The target is an ATP-binding cassette domain-containing protein from Fructilactobacillus sanfranciscensis, possibly a single domain of it.

Target sequence: MLKLSGIKMDFDTPVLRNINLQVSANERIAFLGSNGAGKTTLVRIISGSLKPTSGTVERNYNQNLDFGLMTKENTLIESFRVSEMIELTISLNKLTNVNIDEVLNEFGLLDKKKQFVSALSGGQKRKLDLLISSIKPSKLLILDEPTVGMDLETIDFFWRYMDQIKGTVITITHDFNQIDHYFD

Starting binder: SYWKEILKRNGGKLTREEFKKLLKELDPEVRRFLLQYLARQNGSFSSEYFSPEEREVIIEVLEKQDEVKRLR

In silico complex, binder last:
């Protein structure tokens, strides 16, 4: 479903030298370690926001419809209410028959439905960002440091939610303890 | 609210100038989110949600704002 062949990326210095990766449908893949520049660059090449210096990217999915990305930093409208954030996302993805209360309840955010996003805790904002990044079914979802800012209870929720997501998920993280429990 | 008006019209095509006006009338936060969200869908503005003409207008507005140079 995704194949990187001979990917090289040079800025002032080499960041990616010869990356080869093949990802199958419905896989769970983790990129571990603290090499932030290399991982971020790879995410941008996979997402199409950065053209590699050399090599090829082959995609067997519709990049416009079947791809999702949760970035390291939240992408939220602080002045919106939680419900308004979800309504906007539903509209942008042309989703129908979405029960907002059920989705919020699943994420433990139902009691925050009418609160402004700015009033949420860091962990609550992270859960909301995960919600909007994953509410549309996709064949490939990339999660960049998704658990940063989450407490232990929220991290447990995150991994259970990951079990329910359809399609392929690539997770970028430096937390080896969480990965050992989930990815084997 | 203005964001709902934009989304209601997204199923029917707007003229270039009508869409440009709607984008400029959005709160800056909403405009930034919309542009970042579109970039997350494909790293470019080739989303089927917006027509090719609407994508050209979105890019034109972005270049004037300088806030979203990283979306590519």
């Amino acid at each position: 479903m995704l194949k990187l062949s001979g990917i090289k990326m040079d800025f002032d210095t080499p960041v990616l030298r010869n990356i080869n990766l093949q990802v199958s449908a419905n896989e769970r893949i983790a990129f571990l370690g603290s090499n932030g520049a290399g991982k971020t660059t790879l995410v941008r090449i996979i997402s199409g926001s950065l053209k590699p210096t050399s090599g090829t990217v082959e995609r067997n999915y519709n990049q416009n419809l079947d791809f999702g990305l949760m970035t390291k930093e939240n992408t939220l409208i602080e002045s919106f209410r939680v419900s308004e954030m979800i309504e906007l996302t539903i509209s942008l993805n042309k989703l129908t028959n979405v029960n907002i209360d059920e989705v919020l309840n699943e994420f433990g955010l139902l009691d925050k439905k009418k609160q402004f996003v700015s009033a949420l805790s860091g962990g609550q904002k992270r859960k909301l960002d995960l919600l909007i990044s994953s509410i549309k079914p996709s064949k490939l979802l990339i999660l960049d440091e998704p658990t940063v800012g989450m407490d232990l209870e929220t991290i447990d929720f995150f991994w259970r939610y990951m079990d329910q997501i359809k399609g392929t998920v690539i997770t970028i993280t430096h937390d080896f303890n969480q990965i050992d429990h989930y990815f084997d | 609210s203005y964001w709902k008006e934009i989304l209601k019209r997204n199923g029917g095509k707007l003229t270039r100038e009508e869409f440009k006006k709607l984008l400029k009338e959005l709160d800056p936060e909403v405009r930034r989110f919309l542009l970042q969200y579109l970039a997350r869908q494909n790293g470019s503005f080739s989303s089927e949600y917006f027509s090719p003409e609407e994508r050209e207008v979105i890019i034109e507005v972005l270049e004037k704002q300088d806030e979203v140079k990283r979306l590519r």

All structures and changes in binding described here come from computation, not experiment.

## Candidate 1

V30I+R40F+S47H is predicted to bind more loosely than the starting design, our current lead. The model cannot place it reliably, so only the old contacts guide us. On the binder's third helix, Val30 packs against target Ile77 and Phe80, while Arg40 pairs with target Asp129 and hydrogen-bonds to Ser133 and the Leu69 backbone. Phenylalanine cannot make those polar links. Binder Ser47, in a loop, has no steady partner.

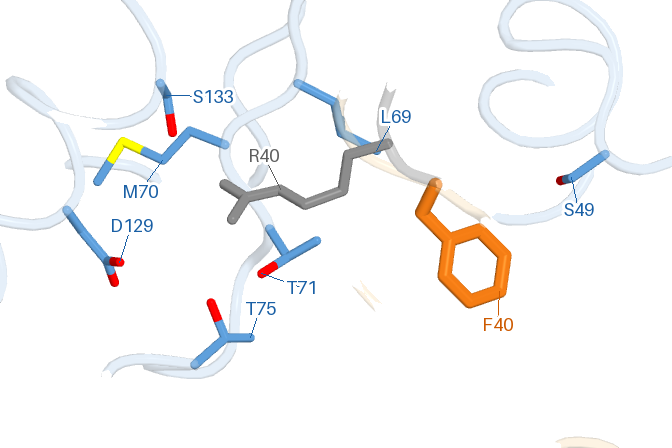
R40F near target Leu69, Asp129 and Ser133, with the old side chain gray, the new one orange and target residues blue. In every panel, a dashed line is a polar contact in that particular model; only those that persist from model to model count as bonds in the text.

## Candidate 2

E29Y+V30M+N42S is expected to leave the binder less able to bind, and its position is uncertain. In the lead, binder Glu29 rests on target Ile77 and hydrogen-bonds to Ser79. Larger side chains here and at neighboring position 30 may fit this target loop poorly. Binder Asn42 only grazes the surface.

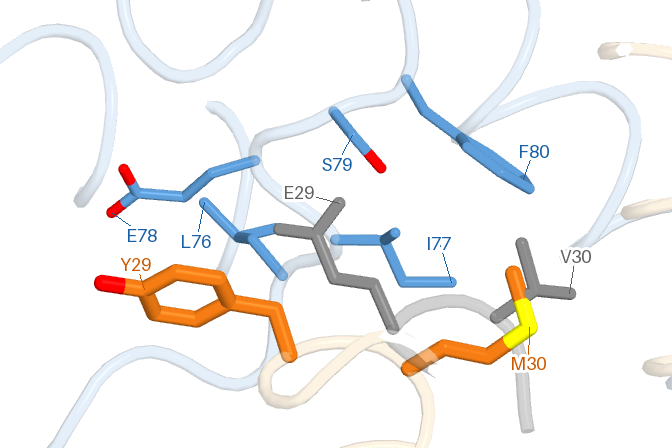
E29Y and V30M beside target Ile77, Ser79 and Phe80.

## Candidate 3

Compared with the current lead, Y37K+R40E+E48P produces looser predicted binding, with no dependable docking. Binder Tyr37 normally covers target Thr89 and Leu92 and hydrogen-bonds to Asn93; lysine would bring charge onto that patch. Glutamate at 40 would face target Asp129 in the original arrangement, and proline replaces a loop residue touching target Leu65.

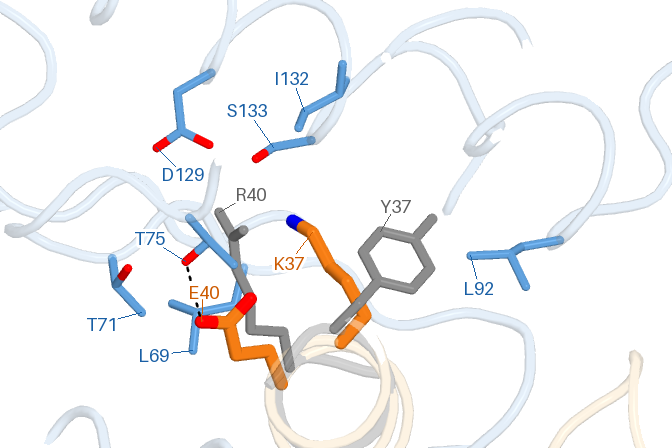
R40E and Y37K near target Leu69, Leu92 and Asp129.

## Candidate 4

For F33M+Q36N+R40E, the modelled interface binds worse and its geometry is unresolved. Binder Phe33 sits among target Thr75, Leu76, Ile77, Met85, Leu88 and Ile132, a largely hydrophobic site that flexible methionine may fill less well. The charge reversal at 40 is another suspect, while binder Gln36 has little contact to lose.

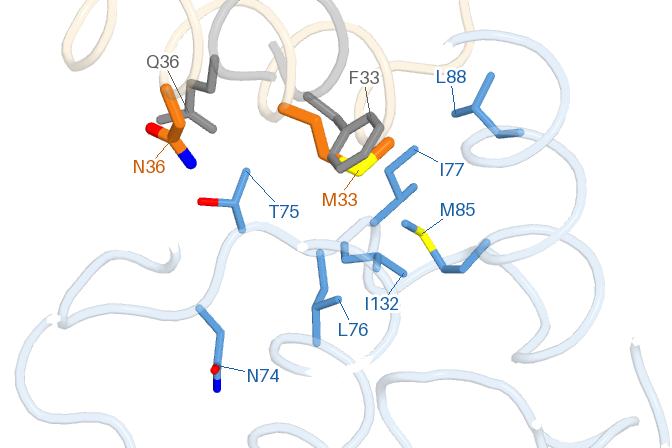
F33M and Q36N, overlaid on the earlier pose, near target Thr75, Ile77 and Leu88.

## Candidate 5

When R32H+F33L+Y49F is introduced, predicted binding is weakened and no trustworthy complex emerges. Leucine keeps binder position 33 hydrophobic but lacks the ring's broad face. Binder Tyr49, which lies against target Lys94, loses its hydroxyl, and binder Arg32 has no regular contact. I suspect position 33, though it is not isolated.

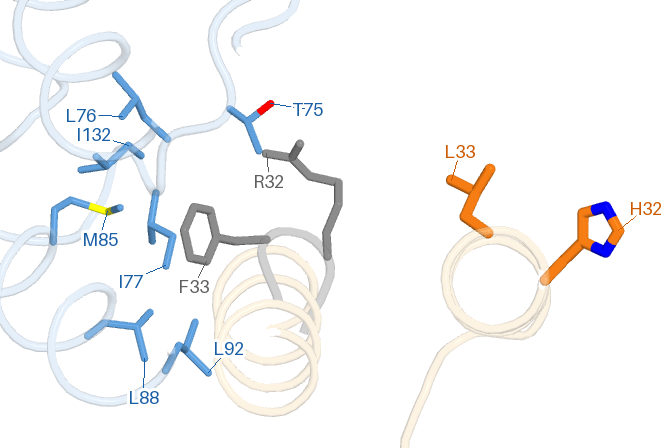
F33L and R32H, superposed on the earlier pose, near target Ile77, Met85 and Leu88.

## Candidate 6

With Y37Q+Q41Y+Y49R, the binder is expected to engage the target less readily, in no clear orientation. It gives up the rings that pack on target Leu92 and Lys94, along with the glutamine that hydrogen-bonds to target Lys136. Arginine at 49 could also repel Lys94.

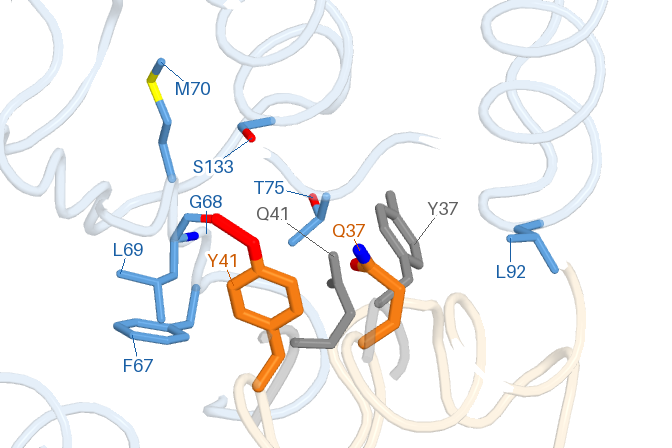
Q41Y and Y37Q near target Phe67, Leu69 and Leu92.

## Candidate 7

Q41Y+V57M+K64M is predicted to bind more tightly and becomes the current lead. The binder shifts, and Tyr41 trades the bond to target Lys136 for packing on Phe67. The fourth helix now joins in: Met57 meets target Leu92, and Met64 lies across target Phe80, Glu87 and Leu88, where neither predecessor made steady contact.

Binder Glu60, Val61 and Val68 also pick up target Lys94, Leu92 and Phe80, respectively, although the third helix loses some packing. Covering this hydrophobic surface with another helix plausibly explains the gain, but the replacements cannot be credited separately.

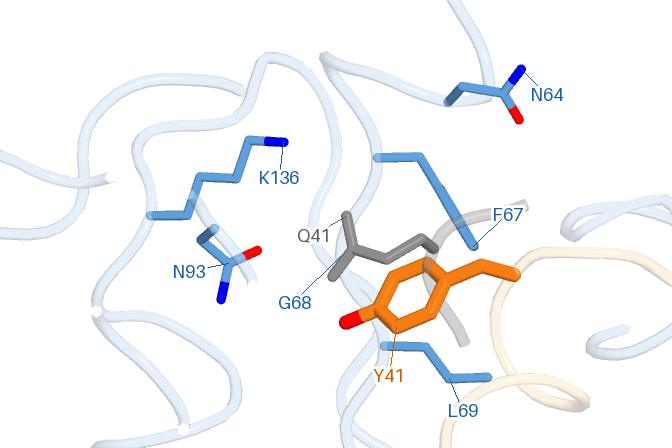
Q41Y among target Asn64, Phe67 and Lys136.

## Candidate 8

E60A is expected to leave the binder better able to bind, and it is carried forward. On the fourth helix, Glu60 gives up a hydrogen bond to target Ser91 and its salt bridge with Lys94, while alanine packs against Ser91 and Leu92. Binder Val30 regains target Phe80 and Met64 reaches Glu84, though Arg40 lets go of Ser133 and Val61 eases off Leu92. A small, helix-favoring residue probably seats better here, outweighing an exposed ion pair.

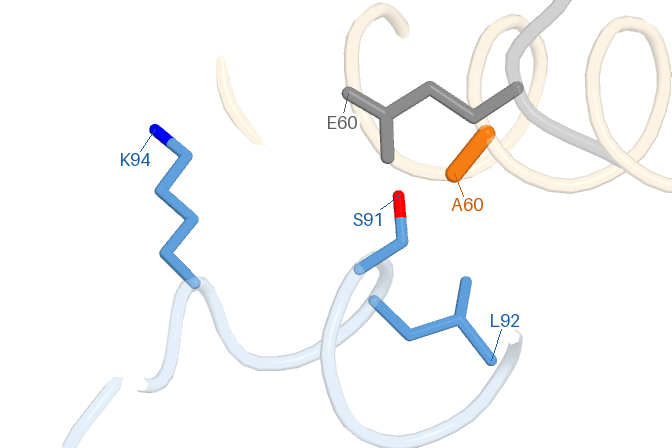
E60A facing target Ser91, Leu92 and Lys94.

## Candidate 9

Against the current lead, R40A+E53Y+V61L produces much looser predicted binding. Binder position 40 loses its packing and hydrogen bonds with target Leu69 and Thr75, making a backbone bond to target Ser47 instead. The new Tyr53 and Leu61 reach target Asn64 and Leu88, but binder Ala60 leaves Ser91 and Leu92, and Phe33 leaves Met85. The added contacts apparently do not compensate.

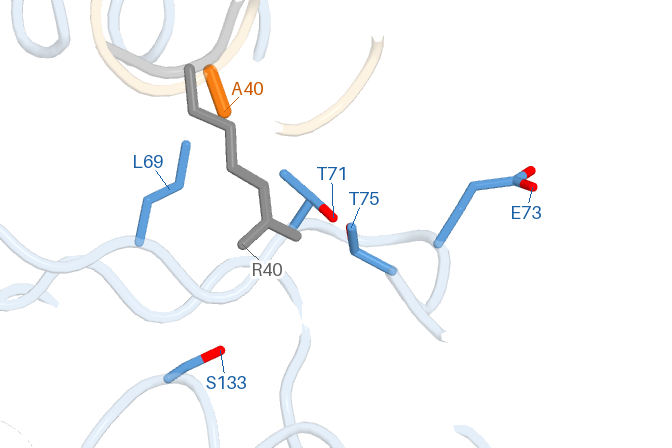
R40A near target Leu69, Thr71 and Thr75.

## Candidate 10

For R40I+Y41V+L71K, the computed interface binds far worse. Binder Ile40 packs on target Phe67 and Leu69 without arginine's hydrogen bonds, and Val41 touches target Asn64 in place of Phe67. Binder position 71 still only skims target Glu84. Phe33, Ala60 and Met64 each lose some packing, suggesting that both binder helices sit less well.

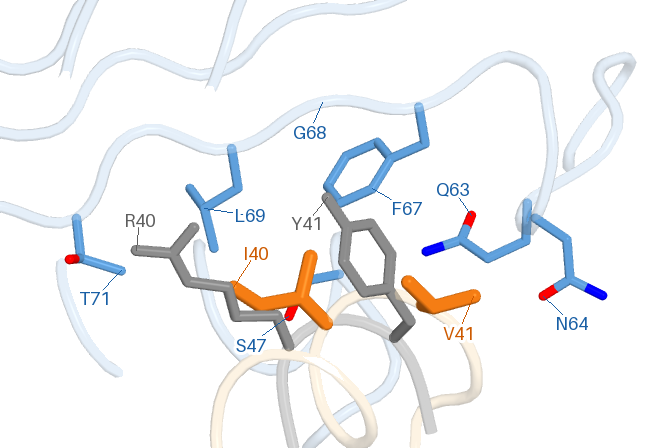
R40I and Y41V near target Asn64, Phe67 and Leu69.

## Candidate 11

When R40D+Y41Q+G43Y is introduced, predicted binding is greatly weakened. Binder Asp40 keeps packing on target Leu69 but drops arginine's hydrogen bonds. Gln41 exchanges ring packing on target Phe67 for a backbone bond to Asn64, which the new Tyr43 also touches. Losing the ring at 41 or the loop flexibility of Gly43 could be responsible.

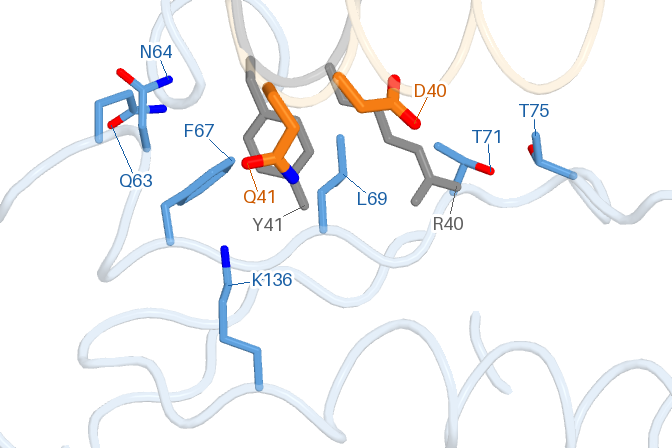
R40D and Y41Q near target Asn64, Phe67 and Leu69.

## Candidate 12

With V61A alone, the binder is expected to bind less readily. Both valine and alanine merely brush target Leu88 and Leu92, yet binder Phe33 loses Leu92 and Ala60 loses Ser91 and Leu92. I read Val61 as a support that positions its neighbors.

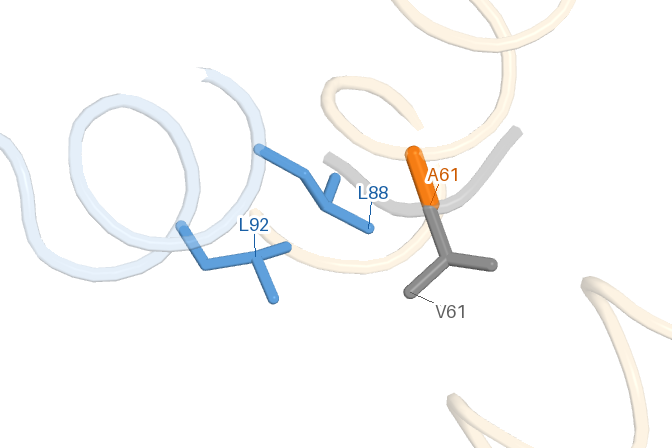
V61A beside target Leu88 and Leu92.

## Candidate 13

F33G+R40L+A60V is predicted to bind far more loosely, and the model offers no credible placement. Glycine removes the binder ring lying between target Ile77, Leu88 and Leu92, and may destabilize its helix. Leucine cannot supply the hydrogen bonds of Arg40, and valine may crowd the spot where Ala60 meets target Ser91 and Leu92.

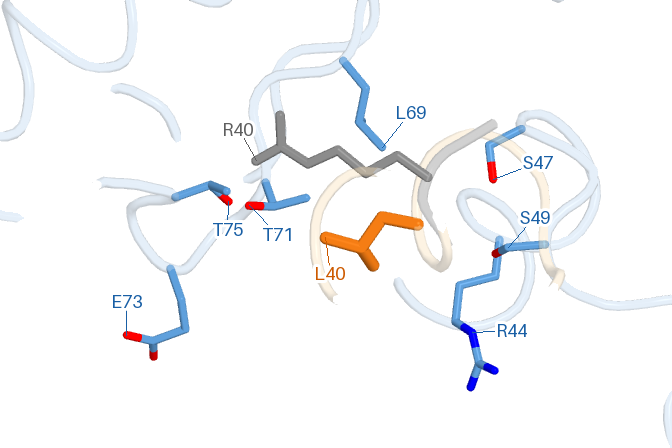
R40L, laid onto the earlier pose, near target Leu69, Thr71 and Thr75.

## Candidate 14

Y37N+V61S+V68E is expected to leave the binder much less able to bind, with its docking in doubt. Each replacement makes a packing or supporting position more polar. Binder Tyr37 normally covers target Leu92, with Val61 nearby, and Val68 contacts target Phe80 and Glu84, which could repel an incoming glutamate.

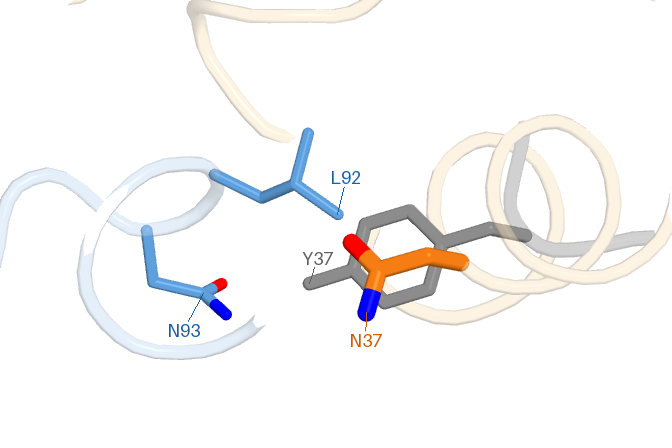
Y37N near target Leu92 and Asn93.

## Candidate 15

Relative to the current lead, A39I+G43R+R72K produces much looser predicted binding. At the binder's C-terminus, lysine keeps the hydrogen bond to the target Ser79 backbone and packs on Phe116, but lacks arginine's salt bridge with Glu84. Binder Arg43 hydrogen-bonds to target Asn64, while position 39 remains marginal. Ala60 and Met64 both lose contacts, so the fourth helix may be less well anchored.

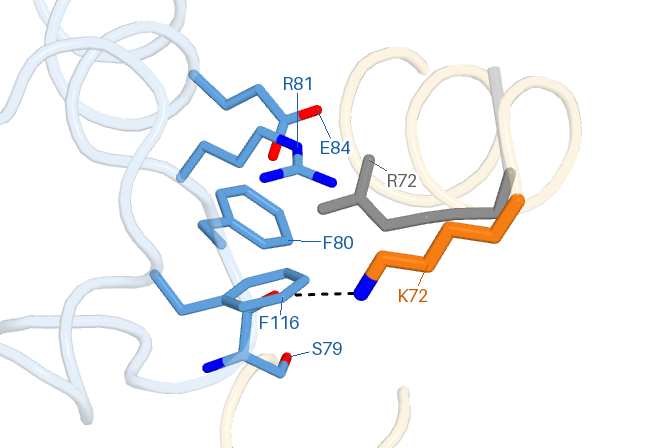
R72K near target Ser79, Glu84 and Phe116.

## Candidate 16

For A39R+R40D+N42G, the modelled interface binds better, making this the current lead. Binder Asp40 retains only packing on target Leu69, Gly42 loses a glancing contact, and Phe33 leaves target Met85. Arg39 even approaches the like-charged target Arg44, so the new side chains' own contacts do not explain the gain.

The clue is binder Tyr41, which adds packing on target Gly68, a backbone hydrogen bond with Asn64 and a hydrogen bond to the Leu69 backbone. A shorter neighbor and a flexible glycine may let it settle in. R40D also appears in candidate 11, which lacks Tyr41 and fares poorly, so Arg40 seems dispensable only in a suitable context.

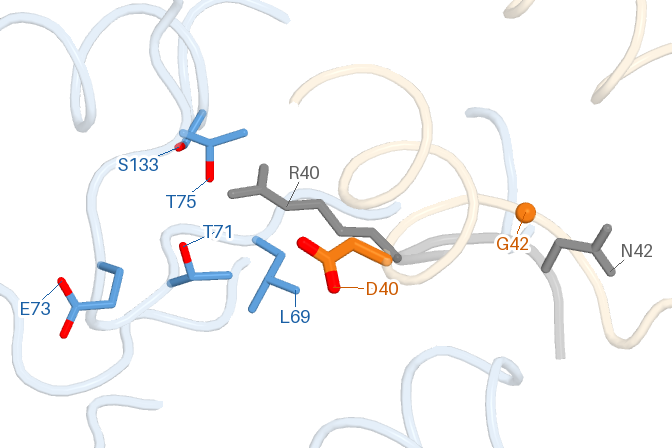
R40D and N42G, with target Leu69, Thr71 and Thr75.

## Candidate 17

When Y41I+E53D+M64N is introduced, predicted binding is sharply weakened and the arrangement cannot be trusted. Isoleucine has neither the ring nor the hydroxyl that binder Tyr41 presents to the target strand from Phe67 to Leu69. Asparagine is a poor substitute for binder Met64 over target Phe80 and Leu88, and shortening binder Glu53 may withdraw it from target Asn64.

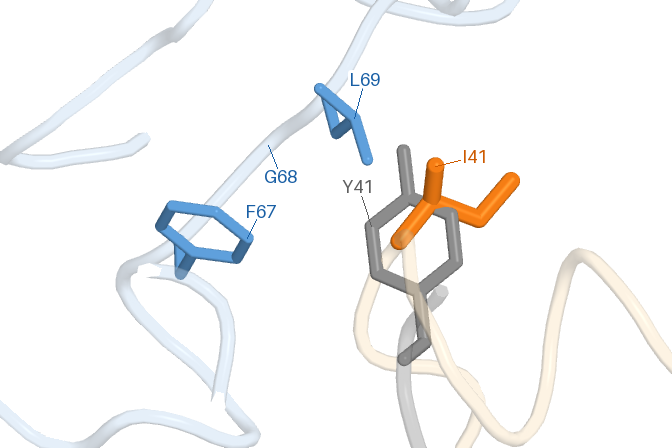
Y41I against target Phe67, Gly68 and Leu69.

## Candidate 18

With Y37G+G42Y+G43Y, the binder is expected to bind far less readily and finds no convincing position. Binder Tyr37 no longer offers a ring to target Leu92. The loop glycines have little direct contact, but bulky replacements may hinder the turn just after Tyr41.

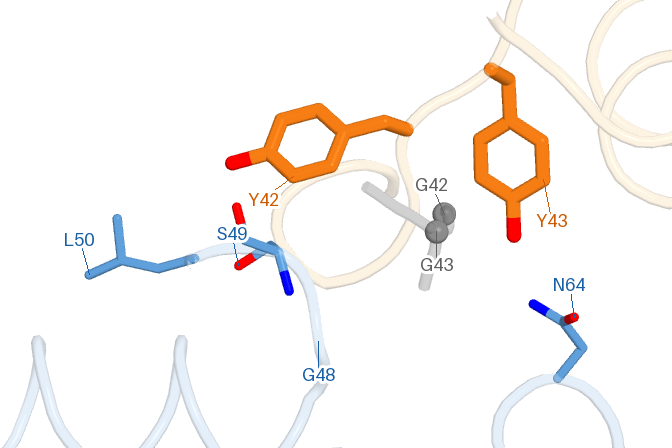
G42Y and G43Y, overlaid on the earlier pose, near target Gly48, Ser49 and Asn64.

## The resulting design

The best design is candidate 16, carrying A39R+R40D+Q41Y+N42G+V57M+E60A+K64M. It is predicted to bind far better than the start, with a confidently modelled interface.

Final binder: SYWKEILKRNGGKLTREEFKKLLKELDPEVRRFLLQYLRDYGGSFSSEYFSPEEREMIIAVLEMQDEVKRLR

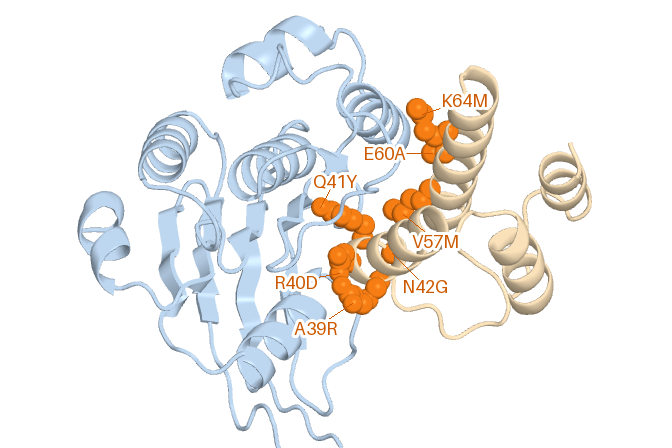
The whole final complex, with the target pale blue, the binder pale orange and side chains that differ from the start as orange spheres.

## What this target wants

The predictions favor two binder helices covering the hydrophobic surface around target Ile77, Phe80, Leu88 and Leu92. On the third helix, that means compact Val30 and aromatic Phe33 and Tyr37. On the fourth, it means methionines at 57 and 64, valine at 68, a small alanine at 60 and a supporting valine at 61. Only the preferences at 60 and 61 rest on single replacements.

At the edges, the models favor binder Tyr41, packing and hydrogen-bonding along the target strand from Phe67 to Leu69, followed by a glycine-rich loop. Binder Glu29 hydrogen-bonds to target Ser79, Gln36 to Thr75, and Glu56 and Arg72 pair with target Lys94 and Glu84. Position 40 can take aspartate, at least alongside Arg39, Tyr41 and Gly42.

The predictions argue against removing the rings at binder positions 33, 37 and 41, making the hydrophobic face polar, or adding bulk at 43. They also disfavor new peripheral contacts that come at the cost of the close fit against target Ser91 and Leu92.